The target is a bacterial WGR domain-containing protein, possibly just one domain of it.

Target sequence: MDFEQAPDSFGYIVFDRTDREADARRFYMIAWQSTLLDDGAVVRVFGRKGRWKRIITTPYPSLQAAWPLIRATVKTRLRHQYRIVESG

Starting minibinder: NDEDEAKEALGELLGAILLALIKSTPSLLRQYRSVKATKSKSPAKKEAVASLASMHNTARSMVLKVLKEMEENKDDNDDDDKEEAEEAALQ

Predicted complex (target, then binder):
Amino acid sequence: MDFEQAPDSFGYIVFDRTDREADARRFYMIAWQSTLLDDGAVVRVFGRKGRWKRIITTPYPSLQAAWPLIRATVKTRLRHQYRIVESG
Amino acid sequence: NDEDEAKEALGELLGAILLALIKSTPSLLRQYRSVKATKSKSPAKKEAVASLASMHNTARSMVLKVLKEMEENKDDNDDDDKEEAEEAALQ
Repeated sequence: MDFEQAPDSFGYIVFDRTDREADARRFYMIAWQSTLLDDGAVVRVFGRKGRWKRIITTPYPSLQAAWPLIRATVKTRLRHQYRIVESG
Repeated sequence: NDEDEAKEALGELLGAILLALIKSTPSLLRQYRSVKATKSKSPAKKEAVASLASMHNTARSMVLKVLKEMEENKDDNDDDDKEEAEEAALQ
């Protein structure tokens, strides 16, 4: 995802990573949770599959305001060898 | 022991519920916006808009409740999760 401009809408992206030499199976999801008034929060959910997940919620007044965080997060996950397995 | 097993099972259940709700809410919002943007003034449109708004607000309320329950019951001893949380917090 290389959009510099925020899209009109964003739902979520799910990533995973499976290390063949490591026993870590990892899950990462980033989502935009908007109200009907277009403010909302970025919700990031991550951890090992089958384990309790960490959650970070960061409020923003709009998707446009949240987009730099979303874009940076997507770039970082791809750089860390996560693959996108689902989006909506 | 039974309490530890119940706590872990609750955490896994709440996590699964949270993910399902988070994945469904963008679709409800898109449907709401799509119906609202039509030029019809029919009673059917007004009813559909109200129903979609109610469904979206209910789903968001459930997300918030599950987040609150997970905060009270979270397991914070996973080293890999700590690294990701620290990186995310710096953003």

All the structures and binding outcomes here were predicted by computation, and none was measured in an experiment.

## Step 1: Leu19, Lys23 and Met70

We began with three binder swaps: Leu19 to Met, Lys23 to Ile and Met70 to Tyr. The target was predicted to be engaged far worse than by the running best, our starting design. Position 19 lost the target's Phe27, isoleucine could not keep the salt bridge to target Glu86, and Tyr70 only grazed target Trp52, where methionine had lain against both it and Ile55. Any of these losses could have mattered.

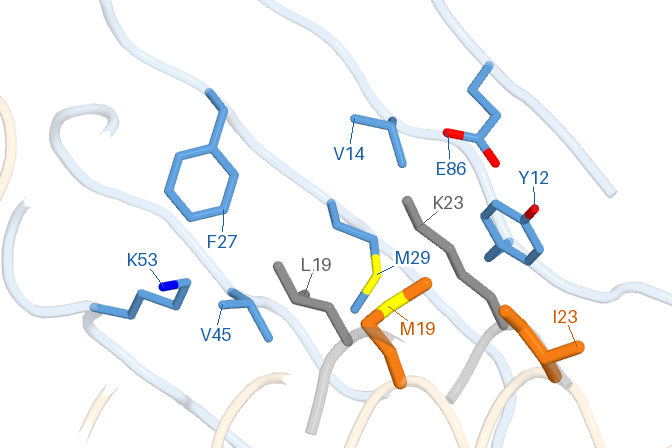
Leu19 to Met and Lys23 to Ile near target Phe27, Met29 and Glu86, with old side chains gray, new ones orange and target residues blue. Only one of the repeated predictions is pictured each time, with dashes for its possible hydrogen bonds; the text follows the consensus of the predictions, so the two can differ.

## Step 2: Thr25

The binder carrying Thr25 to His showed a large loss of predicted affinity compared with the running best. The threonine, in helix 1, had hydrogen-bonded to target Gln33. Perhaps the ring was too bulky there, but the variant could not be placed reliably.

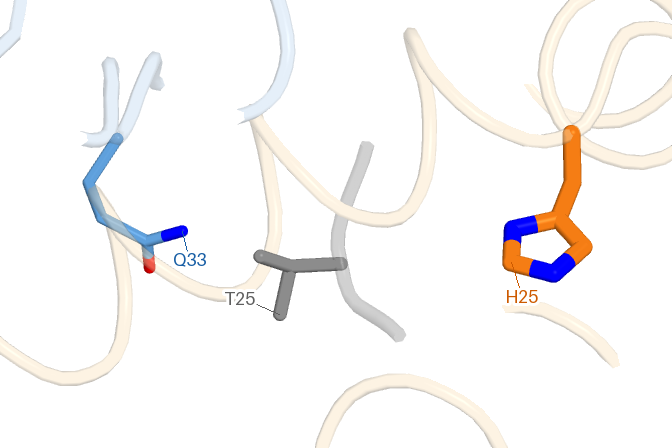
Thr25 to His beside target Gln33, with the variant laid onto the earlier design's pose.

## Step 3: Gly11, Arg30 and Lys74

On this prediction, Gly11 to Met, Arg30 to Gln and Lys74 to Pro together weakened binding. Positions 11 and 30 stayed marginal. Proline removed a positive charge near target Arg54, but the binder's loop at 73 to 75 let go of target Trp52 and the pose shifted, which may have outweighed any relief.

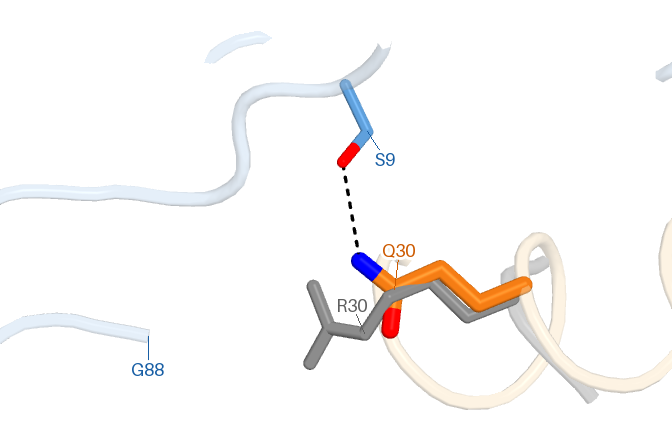
Arg30 to Gln near target Ser9 and Gly88.

## Step 4: Glu84

With Glu84 to Asp, the modelled complex seemed about as tightly bound as the running best. The shorter acid, in helix 3, gave up a hydrogen bond to target Tyr82, but kept Phe46 and formed salt bridges with both Arg77 and Arg26. Either length apparently suited this basic patch.

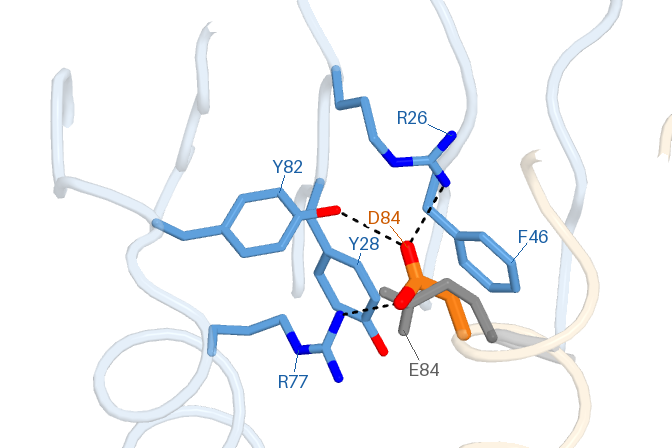
Glu84 to Asp among target Arg26, Phe46, Arg77 and Tyr82.

## Step 5: Leu29, Arg33 and Asn73

With Leu29 to Ile, Arg33 to Ile and Asn73 to Lys in place, predicted engagement was far worse. Ile29 settled against target Leu36, but the binder lost position 33's salt bridge to target Asp38 and position 73's contact with target Trp52. Binder His56 also left target Ser34 and Leu36, so the damage could not be pinned on one swap.

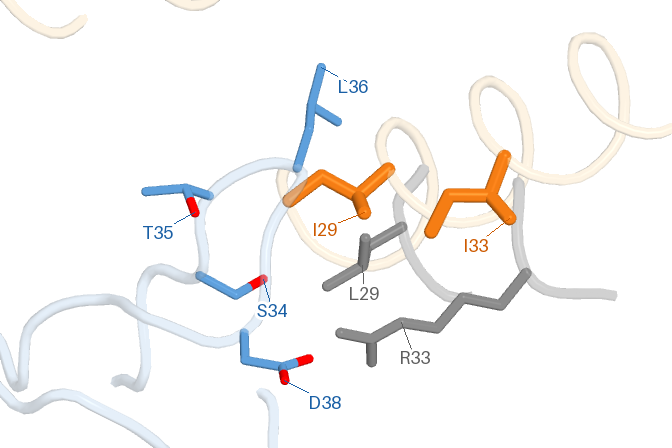
Leu29 to Ile and Arg33 to Ile near target Leu36 and Asp38.

## Step 6: Glu12

The binder carrying Glu12 to Gln showed essentially no change in predicted affinity. The glutamate had only brushed target Gly50, whereas the amide hydrogen-bonded to its backbone. An extra hydrogen bond can be worth little when water makes an equally good partner.

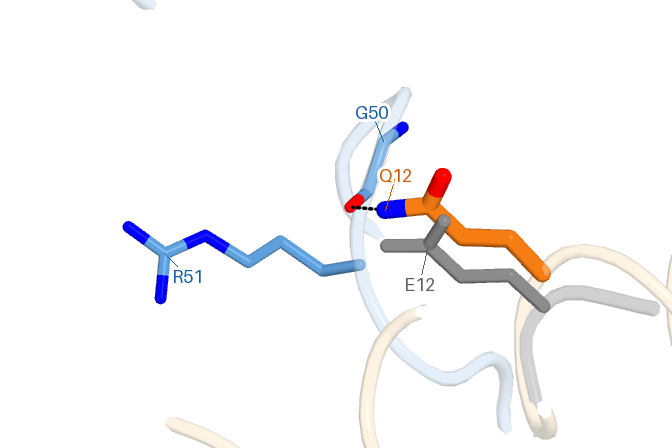
Glu12 to Gln beside target Gly50 and Arg51.

## Step 7: Tyr32

Tyr32 to Trp made no real difference to computed binding. Both rings rested against target Leu36, suggesting that tyrosine already covered that hydrophobic side chain well enough.

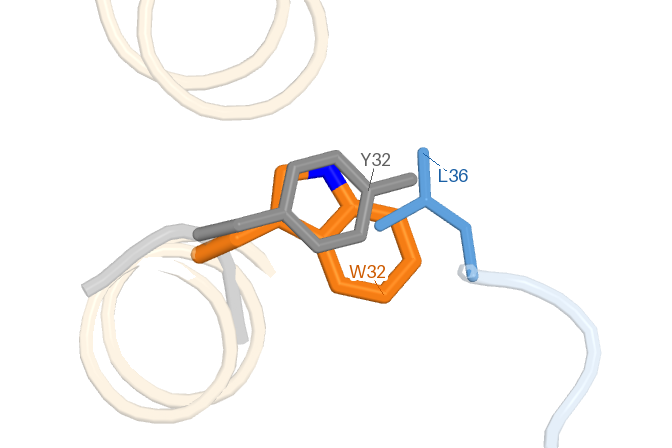
Tyr32 to Trp beside target Leu36.

## Step 8: Met55, His56 and Glu84

With Met55 to Ala, His56 to Phe and Glu84 to Ala, the modelled complex seemed just about as tightly bound. Position 55 had no lasting target contact either way. Phe56 traded a hydrogen bond to the backbone of target Ser34 for contact with Thr35, keeping Leu36. Ala84 still touched target Phe46 but lost the links to Arg77 and Tyr82, and binder Arg33 lost its salt bridge. Those polar links looked dispensable, unless gains concealed their loss.

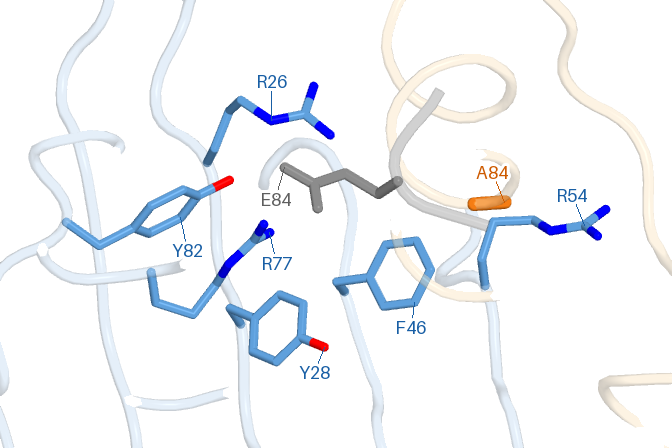
Glu84 to Ala among target Phe46, Arg77 and Tyr82.

## Step 9: Leu18

With Leu18 to Met in place, the target was predicted to be engaged worse than by the running best. Both side chains met target Val45 from helix 1, so the contacts offered no clear explanation. Branched leucine may simply have fitted better than flexible methionine.

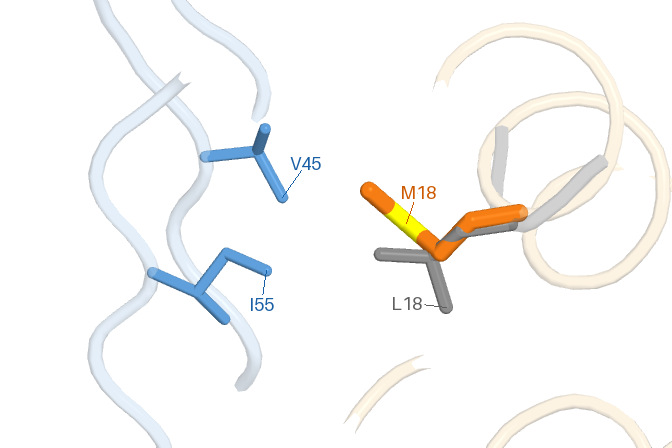
Leu18 to Met near target Val45 and Ile55.

## Step 10: Arg60

The binder carrying Arg60 to Asp showed a loss of predicted affinity. From helix 2, arginine had hydrogen-bonded to the backbone of target Gln33 and lain along Thr35. Aspartate hardly reached that stretch, and was probably too short and too costly to strip of water.

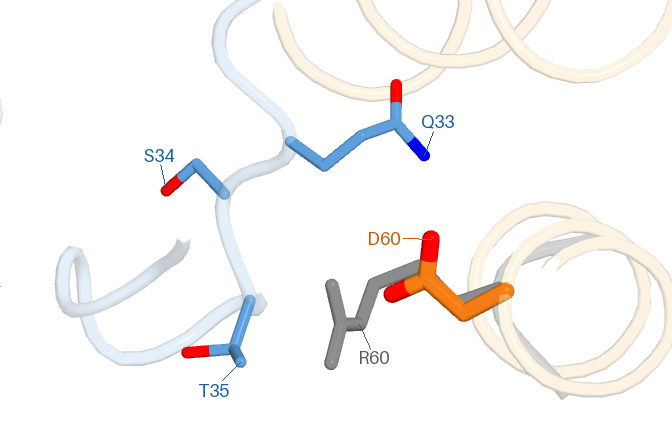
Arg60 to Asp beside target Gln33, Ser34 and Thr35.

## Step 11: His56, Arg60 and Asp81

On this prediction, His56 to Phe, Arg60 to His and Asp81 to Ser left binding about the same. Phe56 again covered target Thr35 and Leu36, and Ser81 hydrogen-bonded to target Arg54. His60 only skimmed the stretch that arginine had held, so arginine was either unnecessary or compensated for.

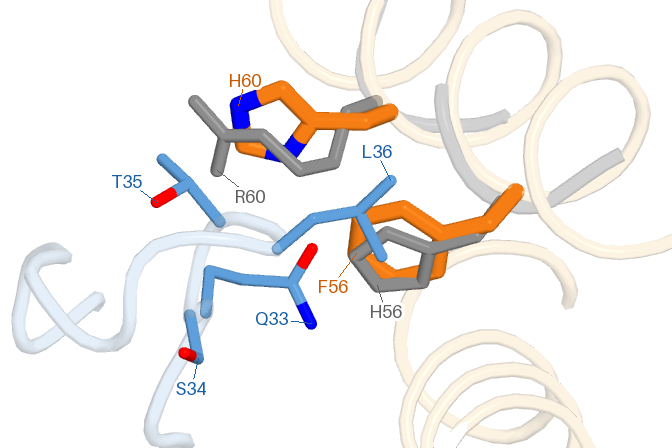
His56 to Phe and His replacing Arg60, along target Gln33 to Leu36.

## Step 12: Arg33, Asn57 and Glu84

With Arg33 to Glu, Asn57 to His and Glu84 to Met, the modelled complex seemed far more loosely bound. Met84 reached target Phe46 and Ile56, but neither Glu33 nor His57 held the target. The pose shifted, and binder Tyr32 and His56 left target Leu36. Repulsion between the new Glu33 and target Asp38 may have contributed.

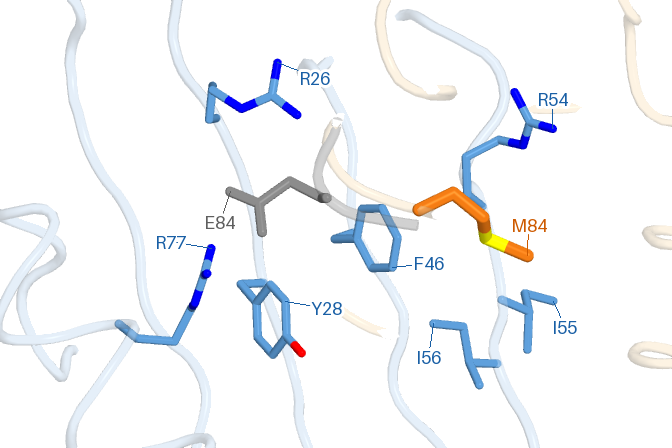
Glu84 to Met near target Phe46, Ile56 and Arg77.

## Step 13: Leu18, Leu29 and Arg60

With Leu18 to His, Leu29 to Phe and Arg60 to Leu in place, predicted engagement was worse. Phe29 leaned on target Leu36 and Leu60 on Gln33, while His18 abandoned target Val45 to hydrogen-bond with Gln33. Binder Thr25 lost its own bond to that glutamine. Giving up hydrophobic contact at 18 was one plausible cost among several.

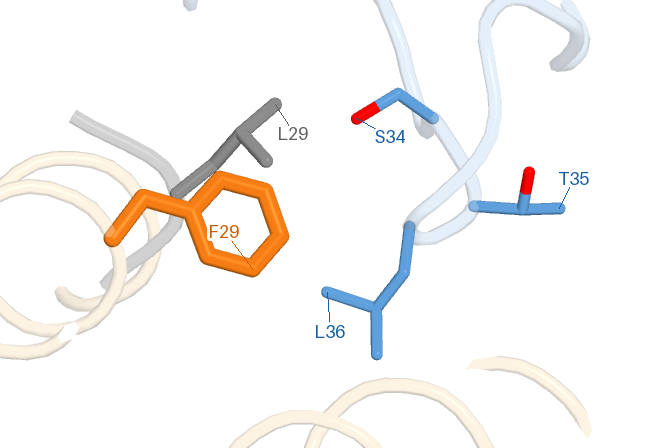
Leu29 to Phe near target Ser34, Thr35 and Leu36.

## Step 14: Gly11, Tyr32 and Glu84

The binder carrying Gly11 to Gln, Tyr32 to Lys and Glu84 to Tyr showed a large loss of predicted affinity. The original residues had lain by target Trp52, Leu36 and Phe46, respectively. No dependable pose emerged for the variant, so the cause remained open.

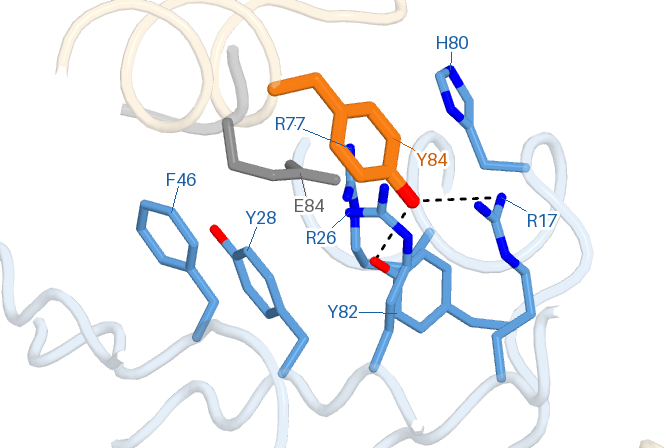
Glu84 to Tyr near target Arg26, Phe46 and Arg77.

## Step 15: Ala85

On this prediction, Ala85 to Leu made binding stronger. Alanine had touched only target Phe46, while leucine reached from helix 3 to both that ring and Arg54. Binder Asp81 also met Phe46, and binder Glu83 hydrogen-bonded to target His80. The larger hydrophobic side chain probably filled spare room, and this design became the running best.

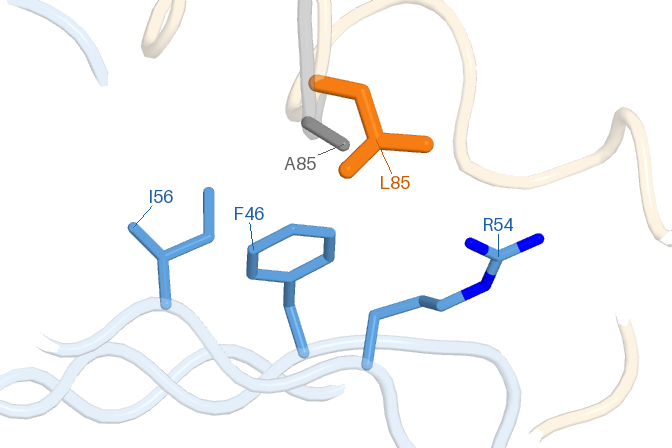
Ala85 to Leu among target Phe46, Arg54 and Ile56.

## Step 16: Pro26, Thr38 and Arg60

With Pro26 to Leu, Thr38 to Ser and Arg60 to Tyr added, the modelled complex seemed more tightly bound than the running best. Leu26 extended proline's contact with target Gly11 to Tyr12. Tyr60 lost arginine's hydrogen bond but lay along target Gln33, Ser34 and Thr35, while position 38 stayed off the interface. Broader packing plausibly helped, though no swap was tested alone. All three were carried forward.

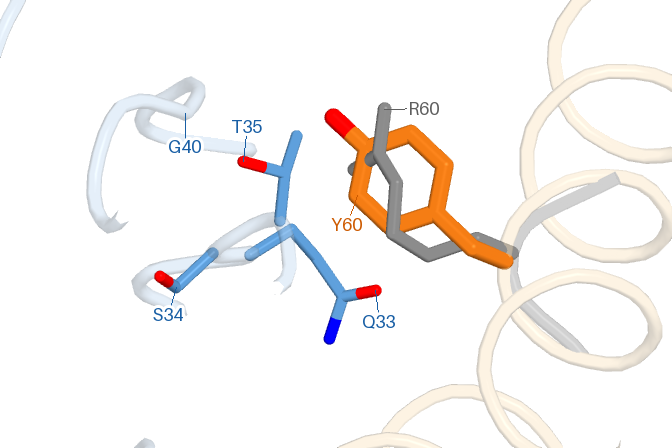
Arg60 to Tyr beside target Gln33, Ser34 and Thr35.

## What this target wants

The overall best design combined Leu26, Ser38, Tyr60 and Leu85. It was predicted to bind far better than the start, with a confidently modelled interface.

Final sequence: NDEDEAKEALGELLGAILLALIKSTLSLLRQYRSVKASKSKSPAKKEAVASLASMHNTAYSMVLKVLKEMEENKDDNDDDDKEELEEAALQ

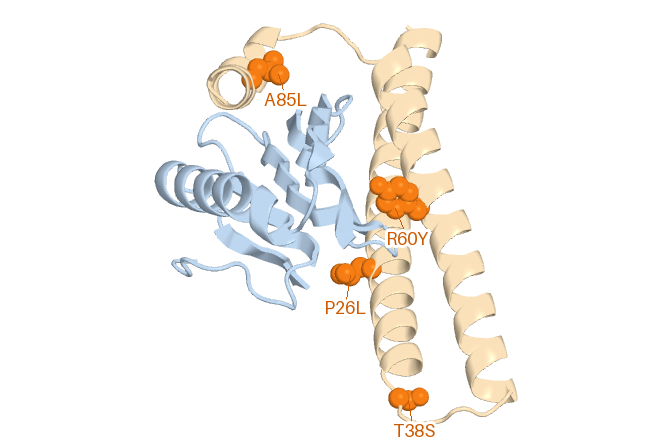
The final complex, with the target pale blue, the binder pale orange and side chains that differ from the start as orange spheres.

So what did the predictions favor? The clearest gain came from leucine at binder position 85, against target Phe46 and Arg54. In helix 1, they favored keeping leucine at 18 and threonine at 25, by target Gln33, with either tyrosine or tryptophan at 32 over target Leu36. Leucine at 26 and tyrosine at 60 were favored as part of a group.

The final model also set binder Ile22 against target Met29 and Ala31, and binder Leu67 and Met70 against target Ile55. Target Trp52 was covered by binder Lys7, Leu10, Leu14 and Asn73. Around this packing, binder Lys23 and Arg33 paired with target Glu86 and Asp38, and the acids of helix 3 faced the target's arginines, although the charge at 84 looked negotiable.

The predictions argued against methionine at 18, histidine at 25 and aspartate at 60. More tentatively, because the swaps came in groups, they discouraged replacing Arg33, putting large neutral residues at 84, or pulling positions 70 to 75 away from target Trp52.